Q: The target is a eukaryotic ubiquitin-like domain-containing protein: MSDTEHNTPPKSDAPKDAQNSVKDEKPANTHINLRVISPDSQEICFKIKKHTRLEKLMNAYCDRTNRSRGSIRFLFDGDRINAGDTPEKLEMEENDAIDAMVEQVGGYYL

The starting binder is a nanobody, numbered sequentially along its chain: QVQLQESGGGLVMTGGSLRLSCAVSGRTFIVNGMAWFRQAPGKEREFVSGMNLVKDRTYSADSVKDRFTISRDKTKNTVYLQMNSLKPEDTAVYYCAASRLYGPRSIRNPEFMDYWGQGTQVTVSS

Here is the predicted structure of the unmutated complex.
């Protein structure tokens, strides 16, 4: 694997986590941290592999918050996240936010 | 309310390069996503490359991602498409489009574009 786009310093810089040096750089991280933000601005962080379906994250969020899966919709940059989407497919970056929103009940549209 | 003007198209040999520009004027603050689409004769309009202007993130169709780069100049309200290593298959009318939406799926979908330029022809000859 060629590491050519990473022309960065040999150690951490701001935000100090380090991956800006290109000389003896380690392989790219296979995991990503994502923040799920509730309507009351509380956050739950998840660490998942970049190729894992976000359905797993969405199910884990609902389980942890005692919500049914159908009661919450998840948005990334305003787009609804589909069950088959992955962080890699959506080109998410470290510490990206996912908005968890209460799904409206009823048969009308906005 | 928002006007888009493309420029930079033309005739180029296979392997050549062109840079397209899209100047944005009017109520530019409502534009959060921009994208380039292209349409060859007899084919549907297809996504080429786009930009989330809120986060400065870019997306490209797999067929062009190693050859085309989208960028912008905030001070000129202009978005660019640098097209390198052009092939005859890249021959098309190229359209700039803008949207209030900026998510990765929305930027790729012409149905979510609110404003369109007039198009500029790119012709790649053998």
């Amino acid at each position: 694997m060629s590491d050519t786009e990473h022309n960065t310093p040999p150690k951490s810089d701001a935000p100090k986590d380090a991956q800006n040096s290109v000389k003896d750089e380690k392989p790219a991280n296979t995991h990503i941290n994502l923040r799920v933000i509730s309507p009351d601005s509380q956050e739950i962080c998840f660490k998942i592999k970049k190729h894992t379906r976000l359905e797993k994250l969405m199910n884990a969020y609902c389980d942890r918050t005692n919500r049914s899966r159908g009661s919450i919709r998840f948005l990334f940059d305003g787009d609804r996240i589909n069950a088959g989407d992955t962080p890699e497919k959506l080109e998410m970056e470290e510490n990206d936010a996912i908005d968890a929103m209460v799904e409206q009940v009823g048969g009308y549209y906005l | 309310q928002v006007q888009l003007q493309e420029s930079g198209g033309g005739l180029v040999m296979t392997g050549g390069s062109l840079r397209l520009s899209c100047a944005v004027s009017g109520r530019t603050f409502i534009v959060n996503g921009m994208a380039w689409f292209r349409q060859a004769p007899g084919k549907e309009r297809e996504f080429v490359s786009g930009m989330n202007l809120v986060k400065d993130r870019t997306y490209s169709a797999d067929s062009v991602k190693d050859r085309f780069t989208i960028s912008r100049d905030k001070t000129k309200n202009t978005v660019y498409l640098q097209m390198n290593s052009l092939k005859p298959e890249d021959t098309a009318v190229y359209y700039c489009a803008a949207s209030r939406l900026y998510g990765p799926r929305s930027i790729r979908n012409p149905e979510f574009m609110d404003y369109w330029g007039q198009g500029t022809q790119v012709t790649v000859s053998s």

A: All structures and outcomes here come from computed predictions, not from measurements.

Q: What do N52->S in the binder's CDR2 and R105->Y in its CDR3 do?

A: The predicted effect is strongly negative. N52 hydrogen-bonds to target D77, while R105 bonds to target D79 and R80 and forms a salt bridge with D85. Tyrosine lacks that charge, but the mutant cannot be placed reliably, and either mutation could be responsible.

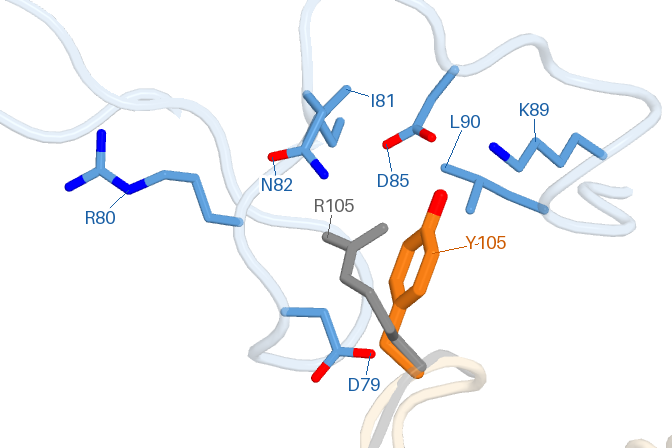
R105->Y overlaid on the parent pose near D79 and D85, with the old side chain gray, the new orange and target residues blue. These views use one predicted model apiece and draw its polar contacts as dashes; the description keeps to bonds found in a majority of the models.

Q: What about N52->S with R57->N, both in CDR2?

A: This mutant ranks far lower, with no dependable binding position. R57 forms salt bridges with target E93 and D96, which neutral asparagine cannot replace. Serine may also be too short to reach target D77.

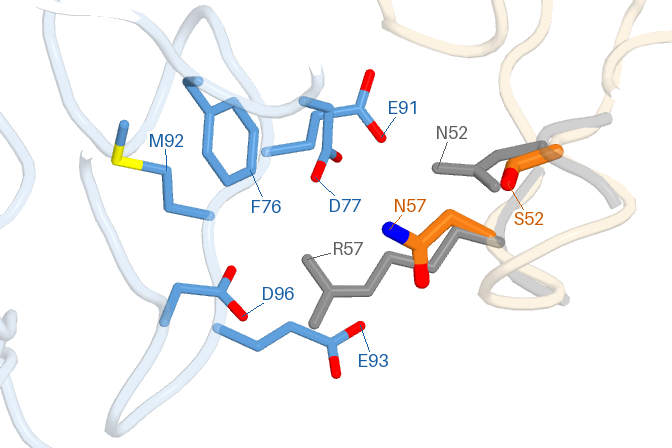
R57->N and N52->S overlaid on the parent pose near target D77, E93 and D96.

Q: And K55->N with Y59->R in that loop?

A: It is predicted to bind worse. K55 pairs with target D77 and D96, whereas N55 only grazes D77. R59 replaces tyrosine's packing against target E91 with a salt bridge and bonds to the target's L90 backbone, apparently too little compensation.

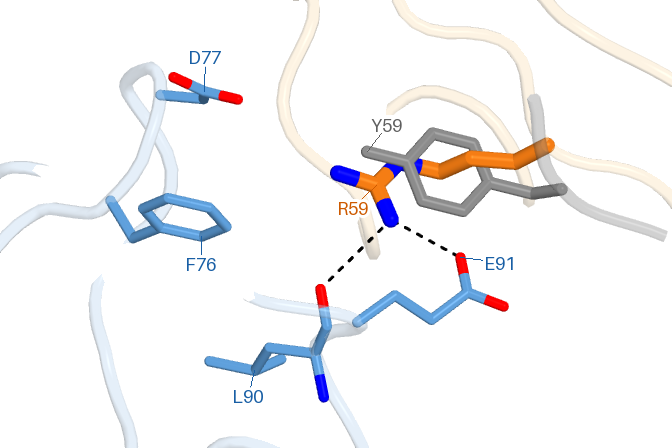
Y59->R beside target L90 and E91.

Q: How do P104->T and R108->E in CDR3 fare?

A: They are predicted to diminish binding sharply, and no reliable pose emerges. P104 rests against the target's hydrophobic F76 and L90, and R108 pairs with target E91. Threonine may loosen the loop, while glutamate could repel E91.

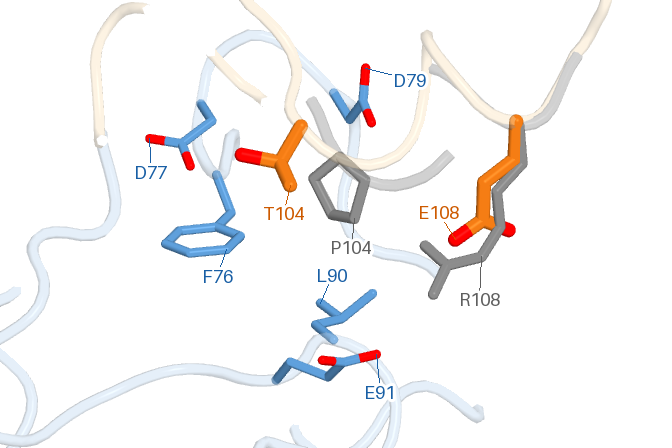
P104->T and R108->E overlaid on the parent pose near target F76, L90 and E91.

Q: What if R57->F accompanies P104->K?

A: The mutant ranks much lower, and its placement is uncertain. Phenylalanine cannot keep the salt bridges to target E93 and D96, and lysine brings charge to a hydrophobic contact. Either could be costly.

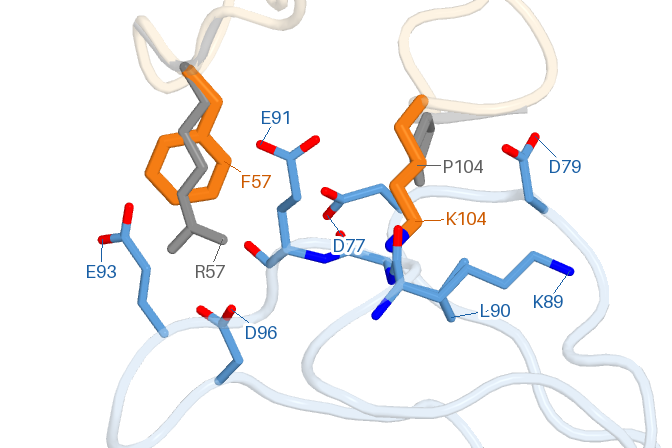
R57->F and P104->K overlaid on the parent pose near target L90, E93 and D96.

Q: What comes of R100->A and R105->K in CDR3?

A: They are predicted to boost binding, and this mutant becomes the parent sequence. K105 keeps arginine's links to target D79, R80 and D85, adding packing against D79 and L90. Position 100 has no consistent contact before or after. Lysine may fit more snugly, though the credit cannot be divided.

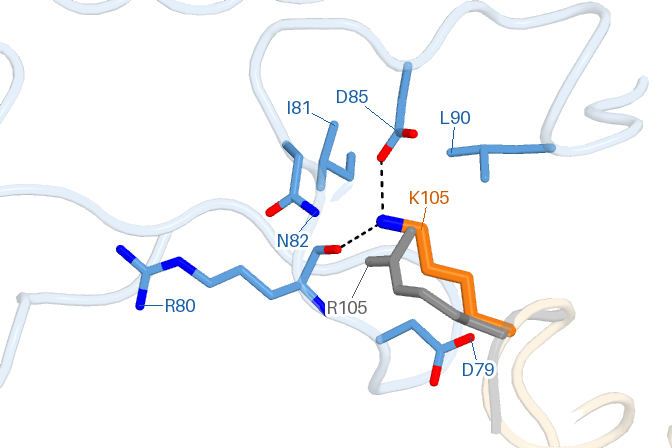
R105->K among target D79, R80, D85 and L90.

Q: How about Y59->Q with Y102->W in CDR3?

A: It is predicted to bind far worse. Q59 loses the packing against target E91. Where Y102 touches target D77, W102 also reaches L75, G78 and M101, with a backbone bond to G78. The binder sits differently, however, so these contacts are not simply additions to the old interface.

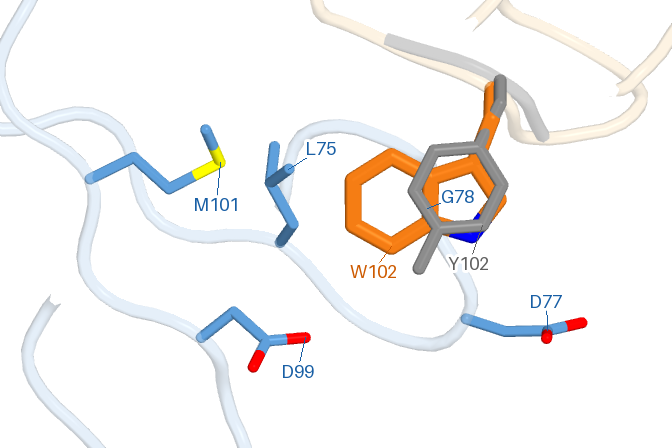
Y102->W near target L75, D77, G78 and M101, with the parent overlaid on the new pose.

Q: And A100->R with K105->Y?

A: The predicted effect is strongly negative, with no trustworthy pose. This mutant differs from the starting sequence only by Y105, which points to the tyrosine, probably through its bulk or the missing salt bridge to target D85.

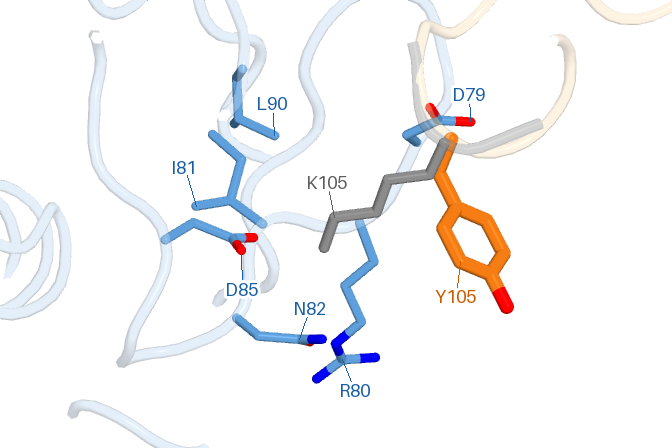
K105->Y overlaid on the parent pose near target D79, D85 and L90.

Q: What happens with N52->E and Y59->H?

A: The mutant ranks far lower, and its contacts cannot be assigned. Glutamate puts a negative charge where N52 bonds to the target's acidic D77, and histidine may cover target E91 less well than tyrosine.

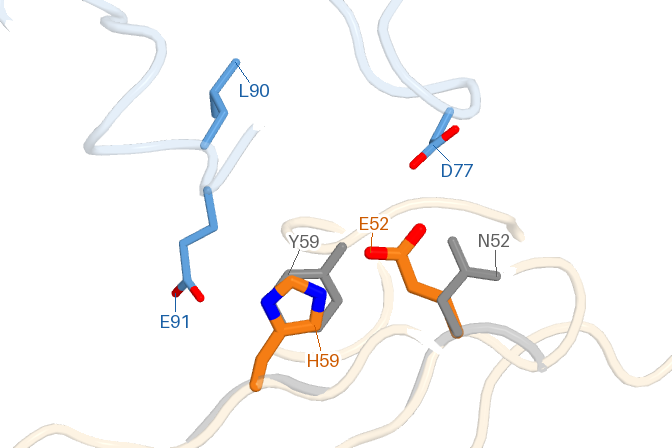
Y59->H and N52->E overlaid on the parent pose near target D77 and E91.

Q: What about Y102->P and F112->N in CDR3?

A: This mutant is predicted to bind better and becomes the parent sequence. Proline lies against target D77 as tyrosine does, and neither residue at 112 makes a lasting contact. The contacts do not explain the gain, though proline might stiffen the loop helpfully.

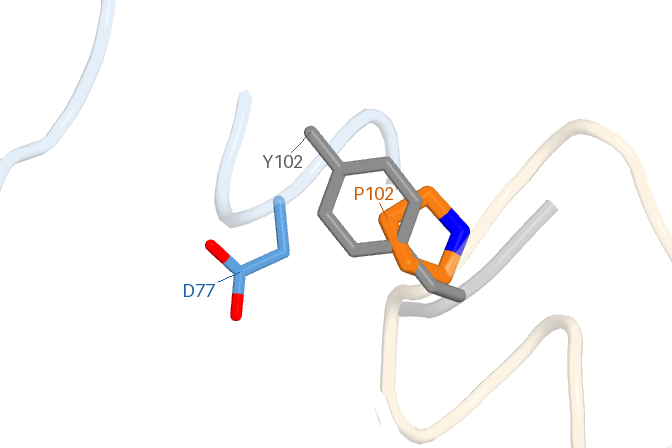
Y102->P beside target D77.

Q: How do G103->Y and K105->Y in CDR3 compare?

A: They are predicted to diminish binding greatly, leaving no clear pose. G103 shares a backbone hydrogen bond with target D77, a close approach that a ring might obstruct. Y105 also removes the charge facing target D85.

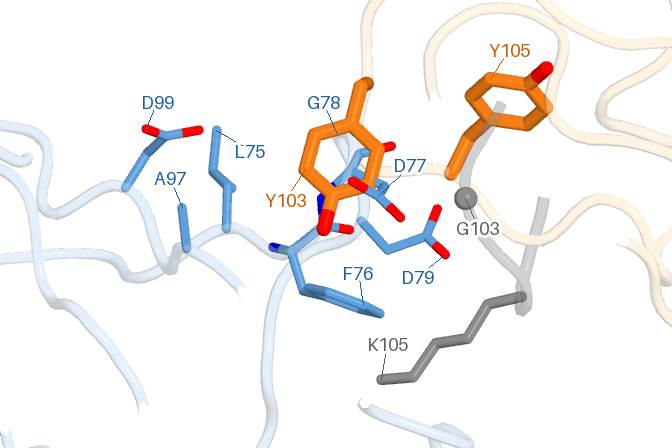
K105->Y and G103->Y overlaid on the parent pose near target F76, D77 and D79.

Q: And I30->S in CDR1 with M113->Y in CDR3?

A: The predicted effect is roughly neutral, so the parent sequence stays. Neither position steadily touches the target before or after, which probably explains the tolerance.

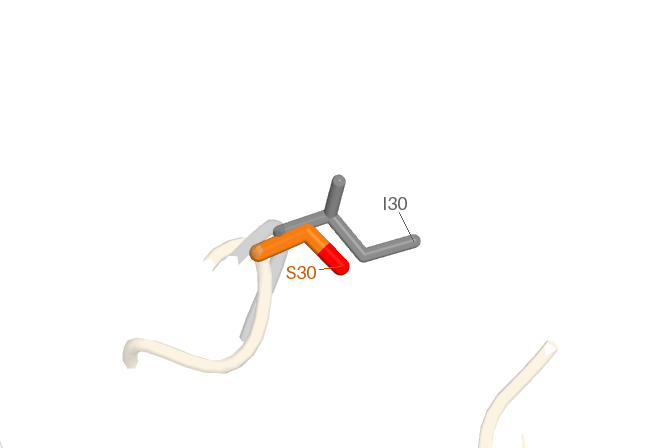
I30->S, with no target residue close enough to draw.

Q: What do P102->A and P104->I do?

A: The mutant ranks lower. A102 loses contact with target D77. I104 trades proline's packing on target F76 for L90 and E91, plus a backbone bond to D79. Meanwhile, the backbone bonds from G103 to target D77 and from S106 to target D79 disappear, suggesting that one or both prolines position their neighbours.

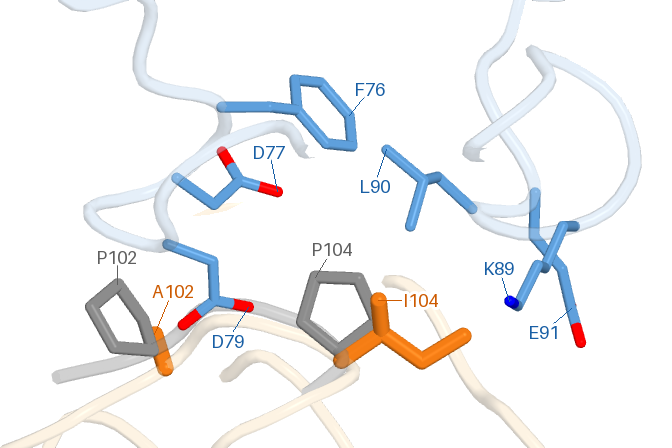
P104->I and P102->A near target F76, D77, L90 and E91.

Q: What about P102->H with K105->H?

A: It is predicted to bind much worse, with no reliable placement. H102 gives up proline's rigidity beside target D77, and the shorter, mostly neutral H105 is probably a poor partner for target D85.

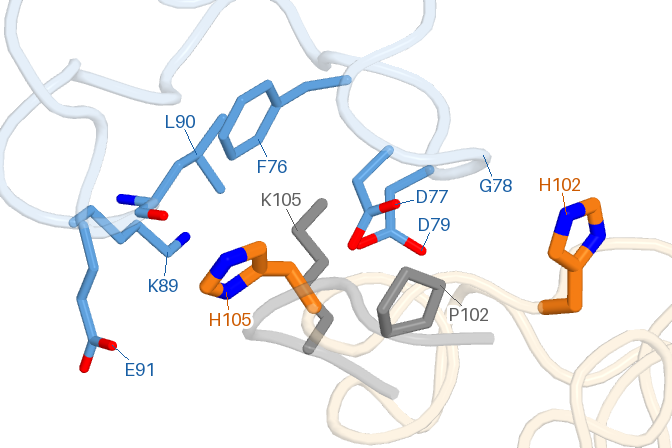
K105->H and P102->H near target D77, D79 and L90.

Q: How does R57->H fare with S106->N in CDR3?

A: The predicted effect is strongly negative, and the pose is unresolved. Histidine is unlikely to sustain the salt bridges to target E93 and D96. S106 bonds to target D79 through both backbone and hydroxyl, an arrangement asparagine may not match.

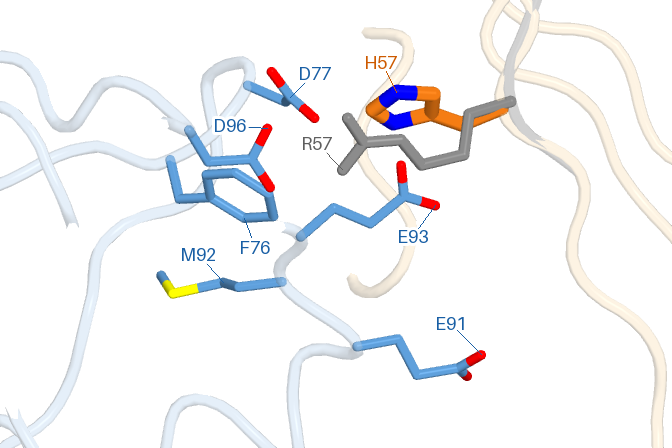
R57->H overlaid on the parent pose near target E93 and D96.

Q: And S106->H with R108->A?

A: This mutant ranks far lower. H106 keeps only the backbone bond to target D79, and A108 loses the salt bridge to target E91. The binder shifts: K55 gains contact with target E93 and R57 with E91, but N52 and K55 both let go of target D77.

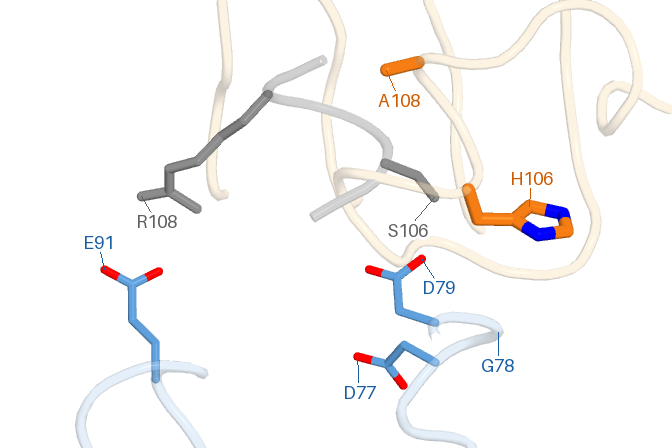
S106->H and R108->A near target D79 and E91.

Q: What follows from N52->G and R57->I?

A: They are predicted to diminish binding severely, and no convincing pose appears. Glycine has no side chain to bond with target D77, and isoleucine has no charge for target E93 and D96. Both losses may matter.

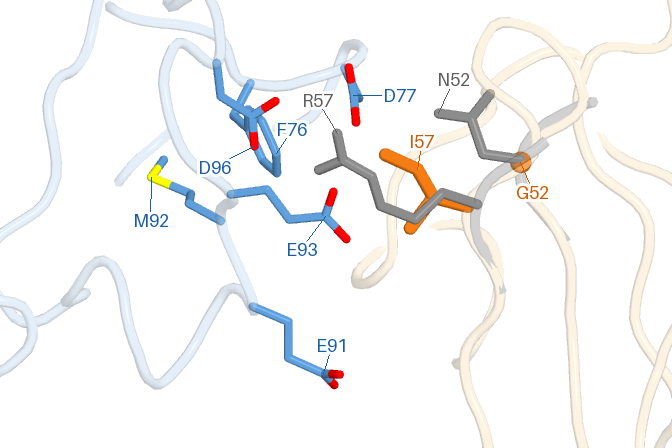
R57->I and N52->G overlaid on the parent pose near target D77, E93 and D96.

Q: What about Y59->V with G103->E?

A: It is predicted to bind far worse, with its position in doubt. Valine offers target E91 less surface than tyrosine, while glutamate adds bulk and possible repulsion where G103 meets target D77.

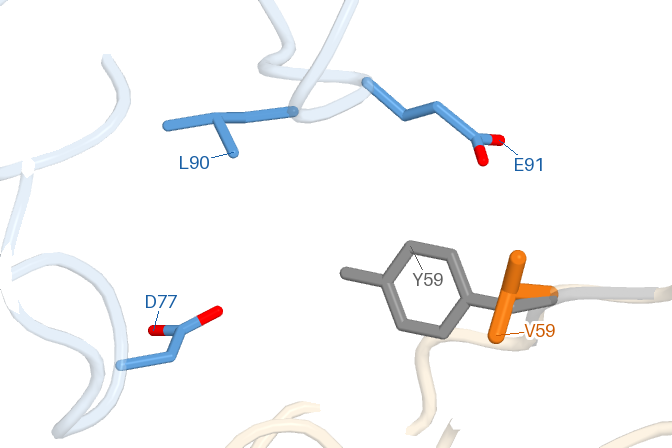
Y59->V overlaid on the parent pose near target L90 and E91.

Q: Which design ranks highest overall?

A: The one carrying R100->A, Y102->P, R105->K and F112->N. It ranks far higher than the start, with moderate confidence in its predicted interface: QVQLQESGGGLVMTGGSLRLSCAVSGRTFIVNGMAWFRQAPGKEREFVSGMNLVKDRTYSADSVKDRFTISRDKTKNTVYLQMNSLKPEDTAVYYCAASALPGPKSIRNPENMDYWGQGTQVTVSS

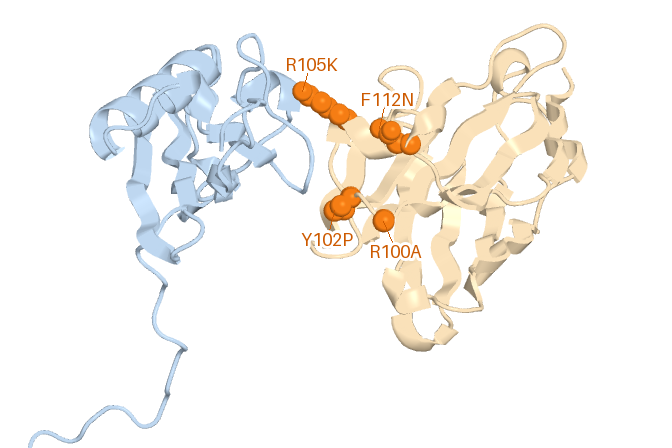
The final complex, with the target pale blue, the binder pale orange and side chains that differ from the start as orange spheres.

Q: What does this target want from a binder?

A: The predictions favor positive charges facing its acidic loops: binder K55 for target D77 and D96, R57 for E93 and D96, K105 for D85, and R108 for E91. Small polar side chains add hydrogen bonds, from binder N52 to target D77 and S106 to D79, while the binder's aromatic Y59 rests against target E91.

They also favor a compact proline-glycine-proline stretch at binder positions 102 to 104, which meets the backbone of target D77 and the strand residue F76.

Because the mutations come in pairs, most individual preferences are inferences. Still, the predictions argue against removing those positive charges, placing acids opposite the target's acids, or putting rings at binder positions 103, 105 and 106.